# Side-chain replacements in an antibody against an Enterococcus DUF771 protein

The target was a DUF771 domain-containing protein from Enterococcus. Its binding site consisted mostly of loops rich in aromatic and charged residues, bordered by helix and strand.

Target sequence: MATQQIEAKVTIDIPDNLILVERVRLKELEDKEFAGQTFTMKDFSARANRSSTWLKDNILNNPSLIKKLDVENGGWVYYPYSQSDRWLFKSQGLIEFIDNELWKYLRRET

Starting antibody Fv: VH: QVQLQESGPGLVKPSQTLSLTCSFSGFSLTTFRVAYGWIRQPSGKGLEWLAYIDYDDEKYYNPSLKSRLTISKDTSKNQVSLKITSVTAADTAVYFCARARPSSLDYWGQGTLVTVSS VL: DIQMTQSTSSLSASVGDRVTITCRASQRLDHYLAWYQQKPGKAVKLLIYYVAVLRSGVPSRFSGSGSGTDYTLTISSLQQEDFATYFCQQNYTKSPTFGQGTKLEIK

In silico complex, binder last:
């Protein structure tokens, strides 16, 4: 049995402080806002002008740095759960590191 | 402080479903880049990871047990649950819940013994 | 799955001894290795993560090292409270696995 329907024209006022958005569009805006608060490995690699492998070997997995860099200890690196998880970085901490600290690791050829 | 407490049935009959609950206190289950998992240890044996569920509700299961496992998270109750279907004597173990950081399993419960016996 | 092997199932040692516990992975781990301590009736305790990073509150006599497939946990001067079972664990994949454990006993 088909669903019975009554068609009516109604006007629904949207309050000035609200807007209508598509669900897909809302998700896109939410994802963009999250990404604006953090950087990815692609962002780090581009800003440092170094490969992700170089950054992991010399900075991110450097035993003398890990504890300081980890967000669990007040740093700026969201370490991944496993090699398959995304690397994420707090934007301010990453920028400050590139500006103030990265040169120390670039000056040495090893 | 972060505390974890397992709750389980103690005794389960073969072929039944084992249900476990982990109650968390001292933090929110929505904390970014945190996961919650279950590990078991049969008597005199090693640790076996079963499943974890992350802050974003993504679920990961031990492949050898995946068809029998269901993990879920209830953020309003601050609880994580695990179900294991069709249990046998091989499922007799101490079951631990744990909190996972990307670096490690940094907090564990004390464990709850589950015995599968007729 | 990555297989973790602790070839020594038990060790006997005295208070004050230097003890080394080994762990071998079936493949390279890229620093995704942790060490845990288990005592009967107690919650499992994280000691070391990322191979060598000491968890806050863990005594400095504990240290970790290794690379590639071979990893070690070292206790530089064994204390009475250190008699326990020690497990290594990889989280290189989303299917973490544990070593079989090494029980450290008083001798």
């Amino acid at each position: 049995m088909a669903t019975q329907q009554i068609e009516a024209k109604v006007t629904i006022d949207i309050p000035d402080n609200l807007i209508l958005v598509e669900r897909v569009r809302l998700k896109e805006l939410e994802d963009k806002e999250f990404a604006g608060q953090t950087f990815t490995m692609k962002d780090f690699s581009a800003r440092a002008n170094r490969s992700s492998t170089w950054l992991k070997d010399n900075i991110l997995n450097n035993p003398s740095l890990i504890k300081k860099l980890d967000v669990e200890n007040g740093g700026w690196v969201y370490y991944p759960y496993s090699q398959s998880d995304r690397w994420l970085f707090k934007s301010q901490g990453l920028i400050e590191f590139i500006d103030n600290e990265l040169w120390k690791y670039l000056r040495r050829e090893t | 402080q972060v505390q974890l407490q397992e709750s389980g049935p103690g005794l389960v009959k073969p072929s039944q479903t084992l249900s476990l609950t982990c109650s968390f206190s001292g933090f929110s289950l929505t904390t970014f880049r945190v996961a919650y998992g279950w590990i078991r240890q049969p008597s005199g044996k090693g640790l076996e990871w079963l499943a974890y569920i992350d802050y974003d509700d993504e679920k990961y299961y031990n492949p050898s047990l995946k068809s029998r496992l269901t993990i879920s998270k209830d953020t309003s109750k601050n609880q994580v649950s695990l179900k294991i279907t069709s249990v046998t004597a091989a499922d007799t173990a101490v079951y631990f819940c744990a909190r996972a950081r990307p670096s490690s399993l940094d907090y564990w419960g004390q464990g709850t013994l589950v015995t599968v016996s007729s | 799955d990555i297989q973790m092997t602790q070839s020594t199932s038990s060790l006997s040692a005295s208070v004050g001894d230097r003890v080394t516990i080994t762990c071998r992975a079936s493949q390279r781990l890229d620093h995704y290795l942790a060490w845990y301590q288990q005592k009967p009736g107690k919650a499992v305790k994280l000691l070391i993560y990322y191979v060598a990073v000491l968890r806050s509150g863990v005594p400095s006599r504990f240290s970790g090292s290794g690379s590639g497939t071979d990893y070690t946990l070292t206790i530089s001067s064994l204390q009475q409270e250190d008699f326990a079972t020690y497990f290594c664990q990889q989280n290189y994949t989303k299917s973490p696995t544990f070593g079989q454990g090494t029980k450290l006993e008083i001798k």

All structures and binding outcomes here were computed rather than measured. Numbering runs sequentially along each chain, and each trial modified the best design so far, called the parent.

## Trial 1: light-chain Tyr49→Arg

The predicted effect of light-chain Tyr49→Arg on binding was neutral. The framework tyrosine had only grazed target Lys67, Asp70 and Asn73, whereas arginine formed salt bridges with target Asp70 and Glu72. Losses elsewhere, including a hydrogen bond to target Lys67, may have offset these gains. The parent was kept.

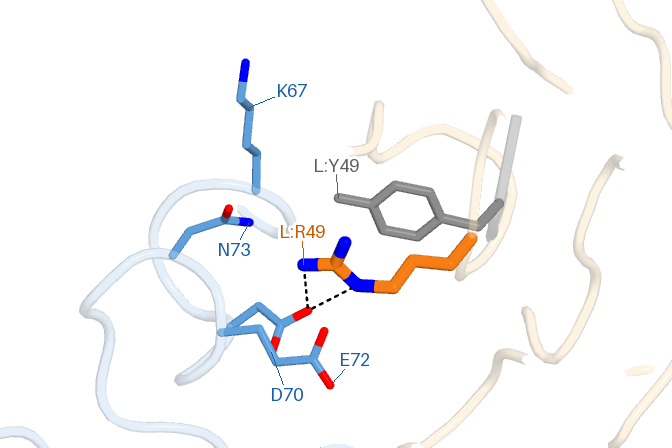
Light-chain Tyr49→Arg, with the old side chain gray, the new one orange, and target Lys67, Asp70, Glu72 and Asn73 blue. Only one of the repeated predictions is pictured each time, with dashes for its possible hydrogen bonds; the text goes by what most predictions agree on, which may be fewer bonds.

## Trial 2: light-chain Tyr92→Thr

With light-chain Tyr92→Thr, predicted binding got worse. This CDR-L3 tyrosine had rested against target Gln83, their backbones sharing a hydrogen bond. The variant could not be placed reliably, but threonine may have been too small to supply that packing.

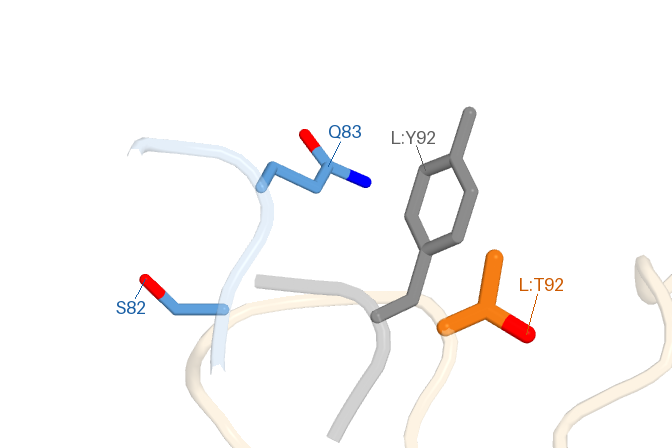
Light-chain Tyr92→Thr beside target Ser82 and Gln83.

## Trial 3: light-chain His31→Asn and Thr93→Ser

Next to the parent, the light-chain His31→Asn and Thr93→Ser variant was predicted to bind worse. The CDR-L1 histidine had packed against target Asn61, and the CDR-L3 threonine had brushed target Ser82. Both side chains shrank, but the new pose was uncertain and neither replacement was tested alone.

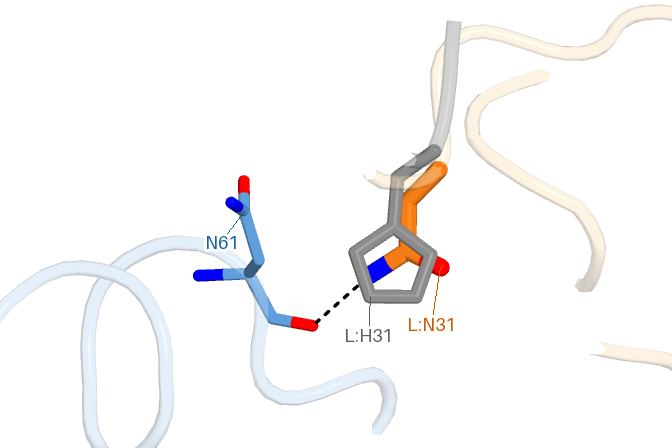
Light-chain His31→Asn beside target Asn61.

## Trial 4: light-chain Asp30→Phe

Light-chain Asp30→Phe was unfavorable for computed binding. The CDR-L1 aspartate had made only glancing contact with target Asn61, and the variant had no dependable pose, so the contacts did not explain the decline.

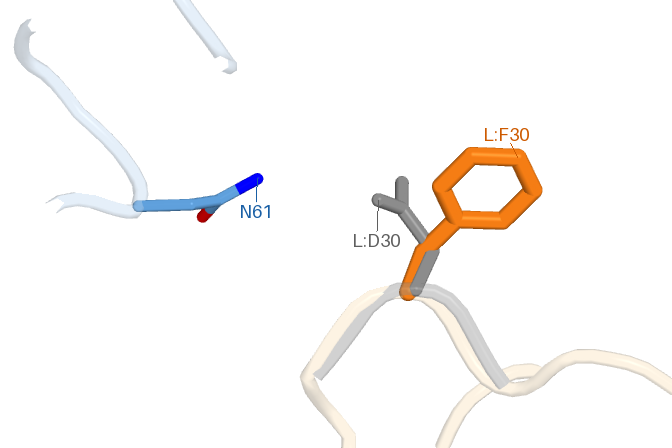
Light-chain Asp30→Phe, overlaid on the parent's pose, near target Asn61.

## Trial 5: heavy-chain Arg101→Ile and light-chain Tyr92→Arg

The binder received heavy-chain Arg101→Ile and light-chain Tyr92→Arg, and weaker predicted binding followed. The original CDR-H3 arginine had lain against target Glu72, and the tyrosine against target Gln83. Losing either the complementary charge or the ring could have mattered, although the new contacts remained unresolved.

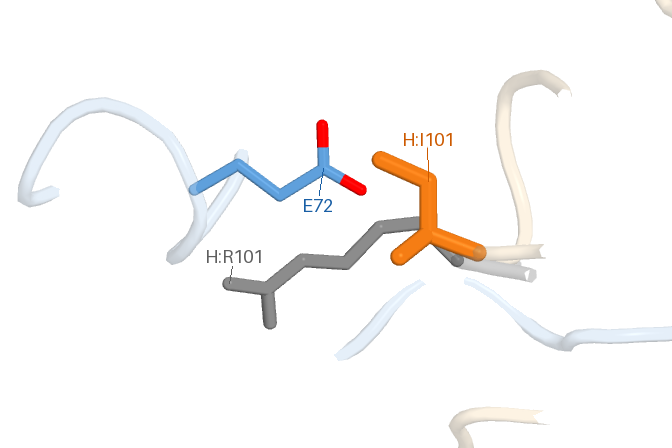
Heavy-chain Arg101→Ile beside target Glu72.

## Trial 6: heavy-chain Phe32→Val

Heavy-chain Phe32→Val had a negative effect on modelled binding. The CDR-H1 phenylalanine had nestled against a hydrophobic patch of target Phe34, Tyr78 and Leu88. Valine perhaps lacked the reach to span it, though no trustworthy pose confirmed this.

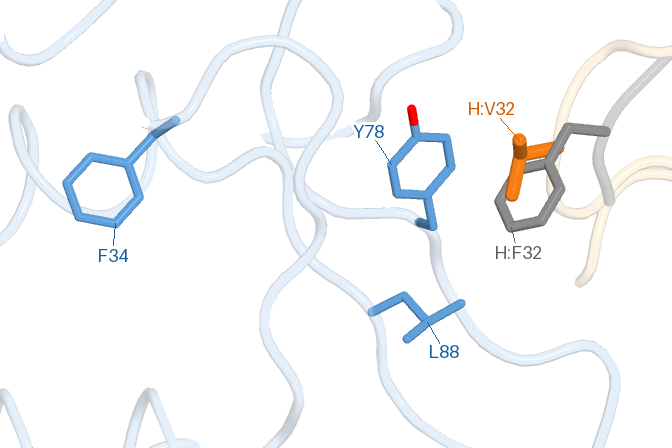
Heavy-chain Phe32→Val with target Phe34, Tyr78 and Leu88.

## Trial 7: light-chain Lys94→His

For light-chain Lys94→His, predicted binding declined. The CDR-L3 lysine had formed a salt bridge with target Asp85. Histidine, shorter and mostly uncharged at neutral pH, was probably a poor substitute, but its placement was uncertain.

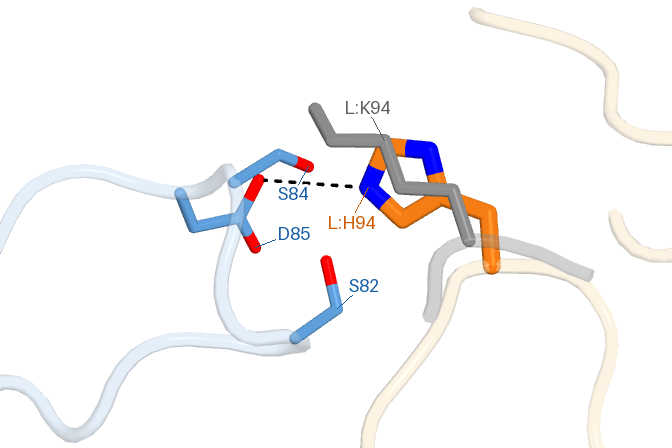
Light-chain Lys94→His with target Ser82, Ser84 and Asp85.

## Trial 8: light-chain Leu54→Trp

Compared with the parent, the light-chain Leu54→Trp variant was expected to bind less well. The CDR-L2 leucine had hydrogen-bonded to target Lys67 through its backbone, which tryptophan could also do in principle. Without a reliable pose, the loss went unexplained.

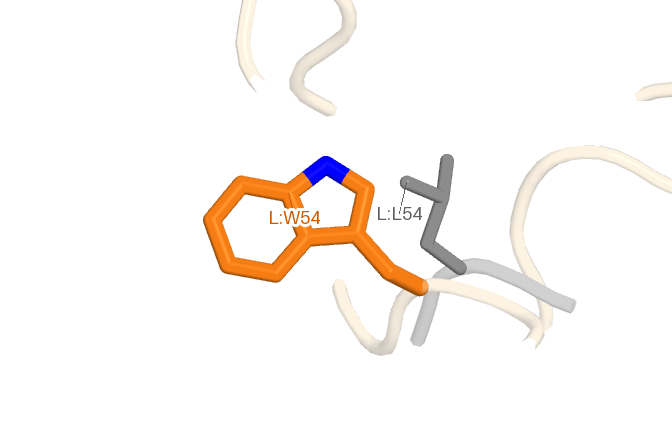
Close-up of light-chain Leu54→Trp.

## Trial 9: light-chain Tyr32→Phe and Asn91→Asp

Together, light-chain Tyr32→Phe and Asn91→Asp were unfavorable for predicted binding. The CDR-L1 tyrosine had contacted target Pro80, Ser82 and Gln83, while the CDR-L3 asparagine had hydrogen-bonded to the backbone of target Tyr81. Both replacements removed hydrogen-bond donors and one added a charge, but the uncertain model could not separate these effects.

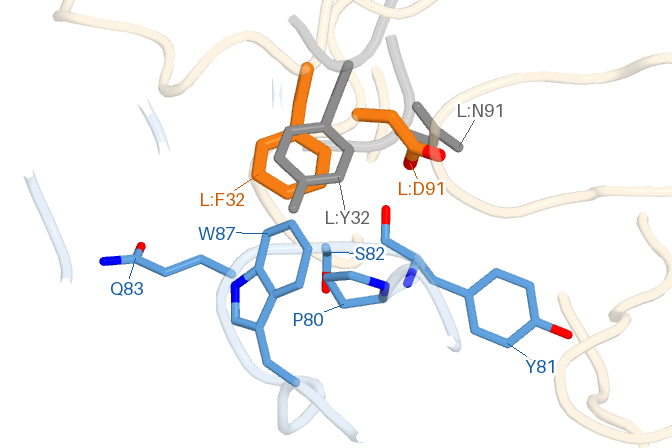
Light-chain Tyr32→Phe and Asn91→Asp with target Pro80, Tyr81, Ser82, Gln83 and Trp87.

## Trial 10: heavy-chain Arg101→Tyr and light-chain Val53→Glu

Introducing heavy-chain Arg101→Tyr and light-chain Val53→Glu impaired computed binding. The arginine had met target Glu72, and the CDR-L2 valine had packed against target Ile66 and Lys67. No convincing pose emerged. Removing positive charge near an acid, or placing a carboxylate against isoleucine, might have been responsible.

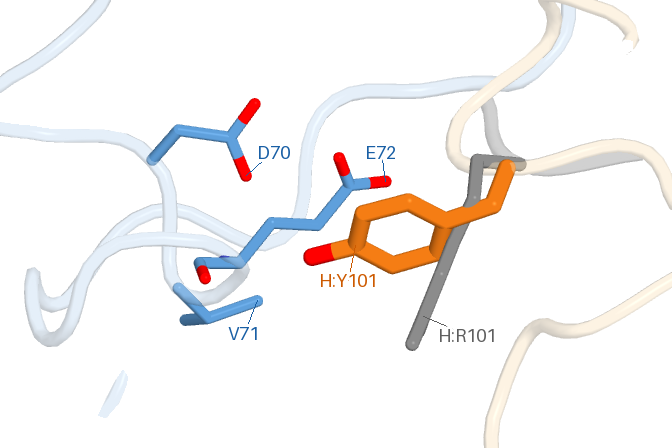
Heavy-chain Arg101→Tyr, overlaid on the parent's pose, with target Asp70, Val71 and Glu72.

## Trial 11: heavy-chain Arg101→Asp

The predicted effect of heavy-chain Arg101→Asp on binding was negative. This single replacement reversed the charge facing target Glu72. Although the pose was unreliable, all three variants lacking this arginine had fared worse, suggesting that its positive charge mattered.

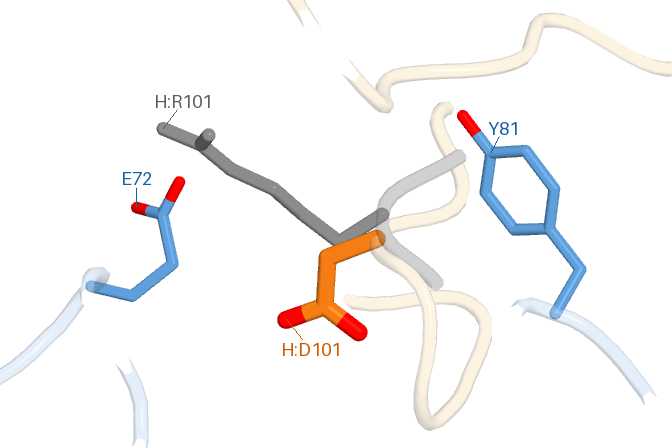
Heavy-chain Arg101→Asp with target Glu72 and Tyr81.

## Trial 12: light-chain Tyr92→Val

With light-chain Tyr92→Val, modelled binding weakened. The new contacts could not be established, but valine, like threonine and arginine before it, lacked the flat ring that had lain against target Gln83. That broad surface probably suited the position.

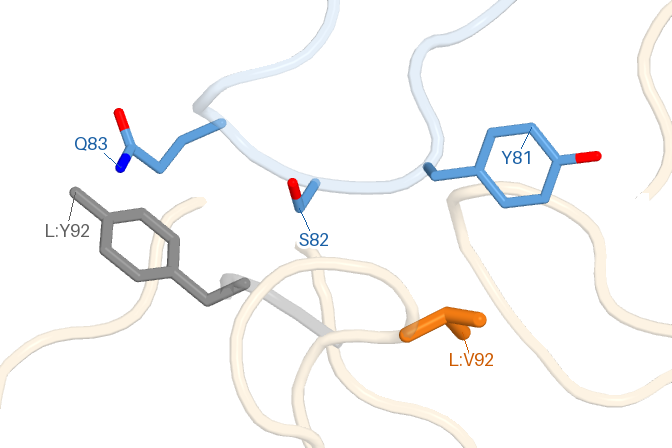
Light-chain Tyr92→Val, overlaid on the parent's pose, with target Tyr81, Ser82 and Gln83.

## Trial 13: light-chain Lys94→Thr

Relative to the parent, the light-chain Lys94→Thr variant was predicted to bind worse. Its pose was doubtful, but neutral threonine could not reproduce the salt bridge to target Asp85. As with histidine, lost length or charge was a plausible cause.

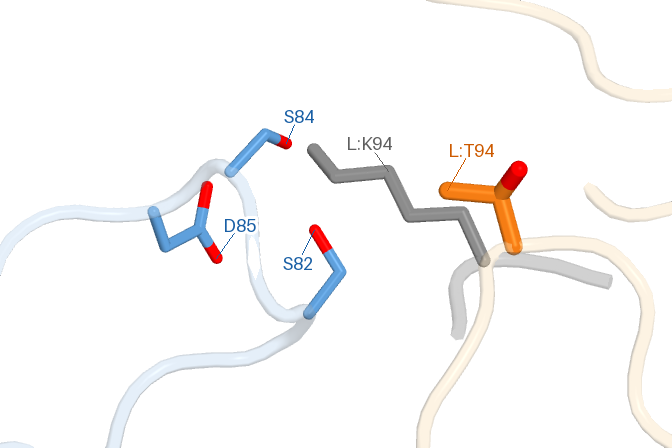
Light-chain Lys94→Thr with target Ser82, Ser84 and Asp85.

## Trial 14: heavy-chain Phe32→Tyr and light-chain Tyr32→Asn

Pairing heavy-chain Phe32→Tyr with light-chain Tyr32→Asn was unfavorable for computed binding. The first added a hydroxyl near hydrophobic target Phe34, Tyr78 and Leu88, and the second removed a ring that had covered target Pro80, Ser82 and Gln83. Either could have hurt, and the complex was not modelled with confidence. The starting design remained the parent.

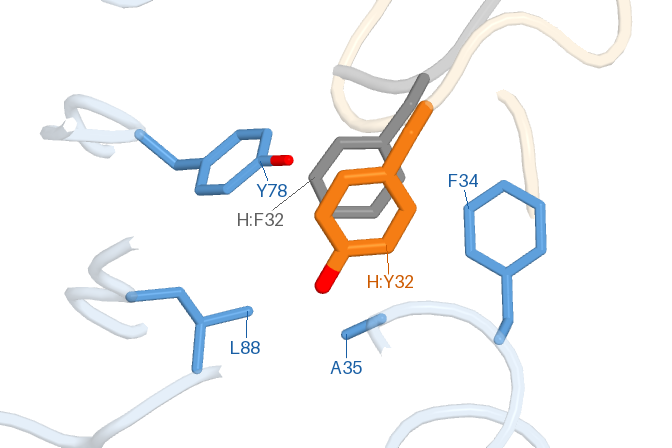
Heavy-chain Phe32→Tyr with target Phe34, Ala35, Tyr78 and Leu88.

## Trial 15: heavy-chain Pro102→Ile

The binder received heavy-chain Pro102→Ile, and a large enhancement of predicted binding followed. The CDR-H3 proline had touched target Tyr79, Pro80 and Tyr81, whereas isoleucine kept only Tyr79. The gains lay elsewhere: heavy-chain Ser103 formed a backbone-to-backbone hydrogen bond with target Pro80, and heavy-chain Asp54 packed against and hydrogen-bonded to target Tyr81.

Proline restricts backbone geometry, so replacing it may have let the loop settle more favorably. Light-chain Lys94 lost its salt bridge to target Asp85, and light-chain Tyr32 its contact with target Ser82, yet this variant became the parent.

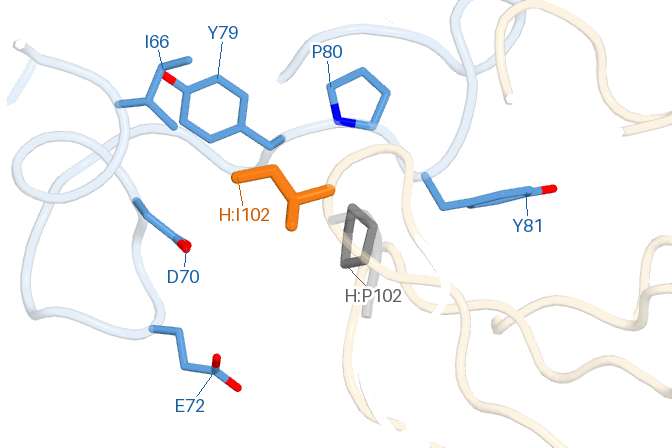
Heavy-chain Pro102→Ile with target Ile66, Asp70, Glu72, Tyr79, Pro80 and Tyr81.

## Trial 16: heavy-chain Arg33→Asn

The effect of heavy-chain Arg33→Asn on predicted binding was positive. In the parent, this CDR-H1 arginine had lain along target Tyr78, Arg86 and Leu88, with a salt bridge to Asp85 and a hydrogen bond to the Arg86 backbone. Asparagine instead hydrogen-bonded to the target Tyr78 backbone and packed against Tyr78 and Pro80, while heavy-chain Phe32 gained contact with target Thr38. A compact amide apparently fitted better than a long, charged side chain. The replacement was carried forward.

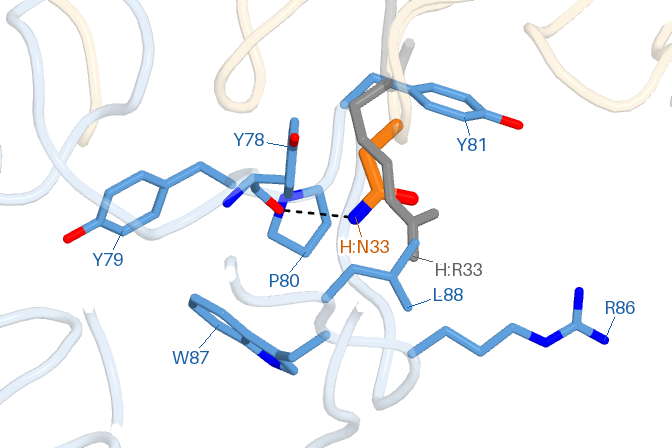
Heavy-chain Arg33→Asn with target Tyr78, Pro80, Arg86 and Leu88.

## Trial 17: heavy-chain Asn33→Val

With heavy-chain Asn33→Val, predicted binding got worse. Valine still touched target Tyr78 but lost the hydrogen bond to its backbone and the packing against Pro80. Heavy-chain Phe32 also left target Thr38. New contacts from heavy-chain Tyr55 to target Tyr81 and Asp85 evidently did not compensate, suggesting that asparagine's polarity mattered as well as its size. Asparagine was retained.

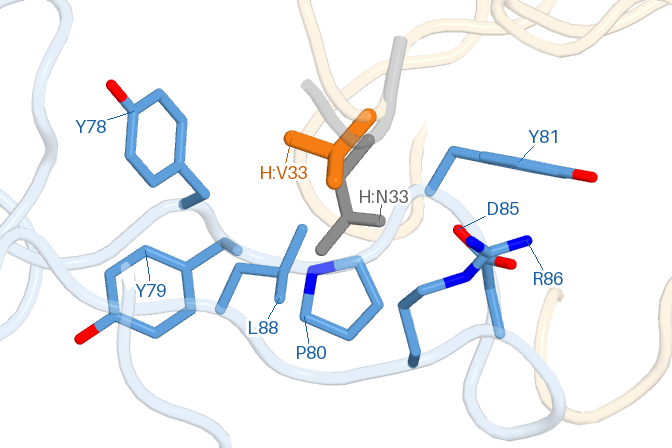
Heavy-chain Asn33→Val with target Tyr78, Pro80, Tyr81 and Asp85.

## Trial 18: heavy-chain Ser103→Gly and light-chain Asn91→Gln

Next to the parent, the variant with heavy-chain Ser103→Gly and light-chain Asn91→Gln was predicted to bind better. Glycine gave up serine's side-chain hydrogen bond to target Pro80 but preserved the bond between their backbones. The parent's asparagine had only skimmed target Ser82 and Gln83, whereas the longer glutamine packed against Ser82 and hydrogen-bonded to the Tyr81 backbone. Heavy-chain Asn33 also gained a backbone hydrogen bond with target Tyr81.

Glutamine's reach or glycine's flexibility may have helped, but neither was tested alone. Both were kept.

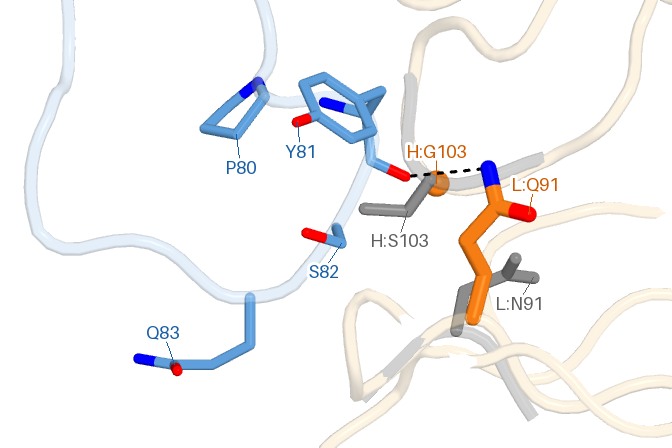
Heavy-chain Ser103→Gly and light-chain Asn91→Gln with target Pro80, Tyr81, Ser82 and Gln83.

## The resulting design

The best design carried heavy-chain Arg33→Asn, Pro102→Ile and Ser103→Gly with light-chain Asn91→Gln. It had a confidently modelled interface and was predicted to bind far better than the start.

Final sequence: VH: QVQLQESGPGLVKPSQTLSLTCSFSGFSLTTFNVAYGWIRQPSGKGLEWLAYIDYDDEKYYNPSLKSRLTISKDTSKNQVSLKITSVTAADTAVYFCARARIGSLDYWGQGTLVTVSS VL: DIQMTQSTSSLSASVGDRVTITCRASQRLDHYLAWYQQKPGKAVKLLIYYVAVLRSGVPSRFSGSGSGTDYTLTISSLQQEDFATYFCQQQYTKSPTFGQGTKLEIK

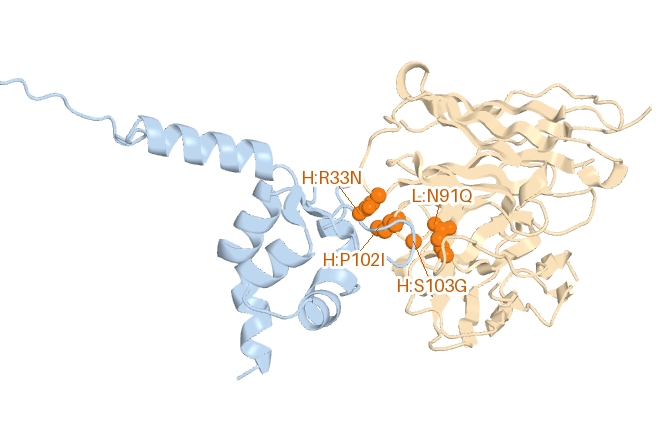
The final complex, with the target pale blue, the binder pale orange and side chains differing from the start as orange spheres.

## What this target wants from a binder

The predictions favored hydrogen bonds to the target backbone from Tyr78 to Gln83, surrounded by close packing. That meant isoleucine over proline at heavy-chain 102, a short amide at heavy-chain 33 and, as a pair, glycine at heavy-chain 103 with glutamine at light-chain 91.

Around this core, they favored phenylalanine at heavy-chain 32 against target Tyr78 and Leu88, tyrosine at light-chain 92 against target Gln83, and arginine at heavy-chain 101, which ultimately formed salt bridges with target Asp70 and Glu72. Lysine was preferred at light-chain 94, although its final partners were target Tyr81 and Ser82.

The predictions argued against shrinking those aromatic side chains, removing those two positive charges, or judging a replacement by its salt bridges alone.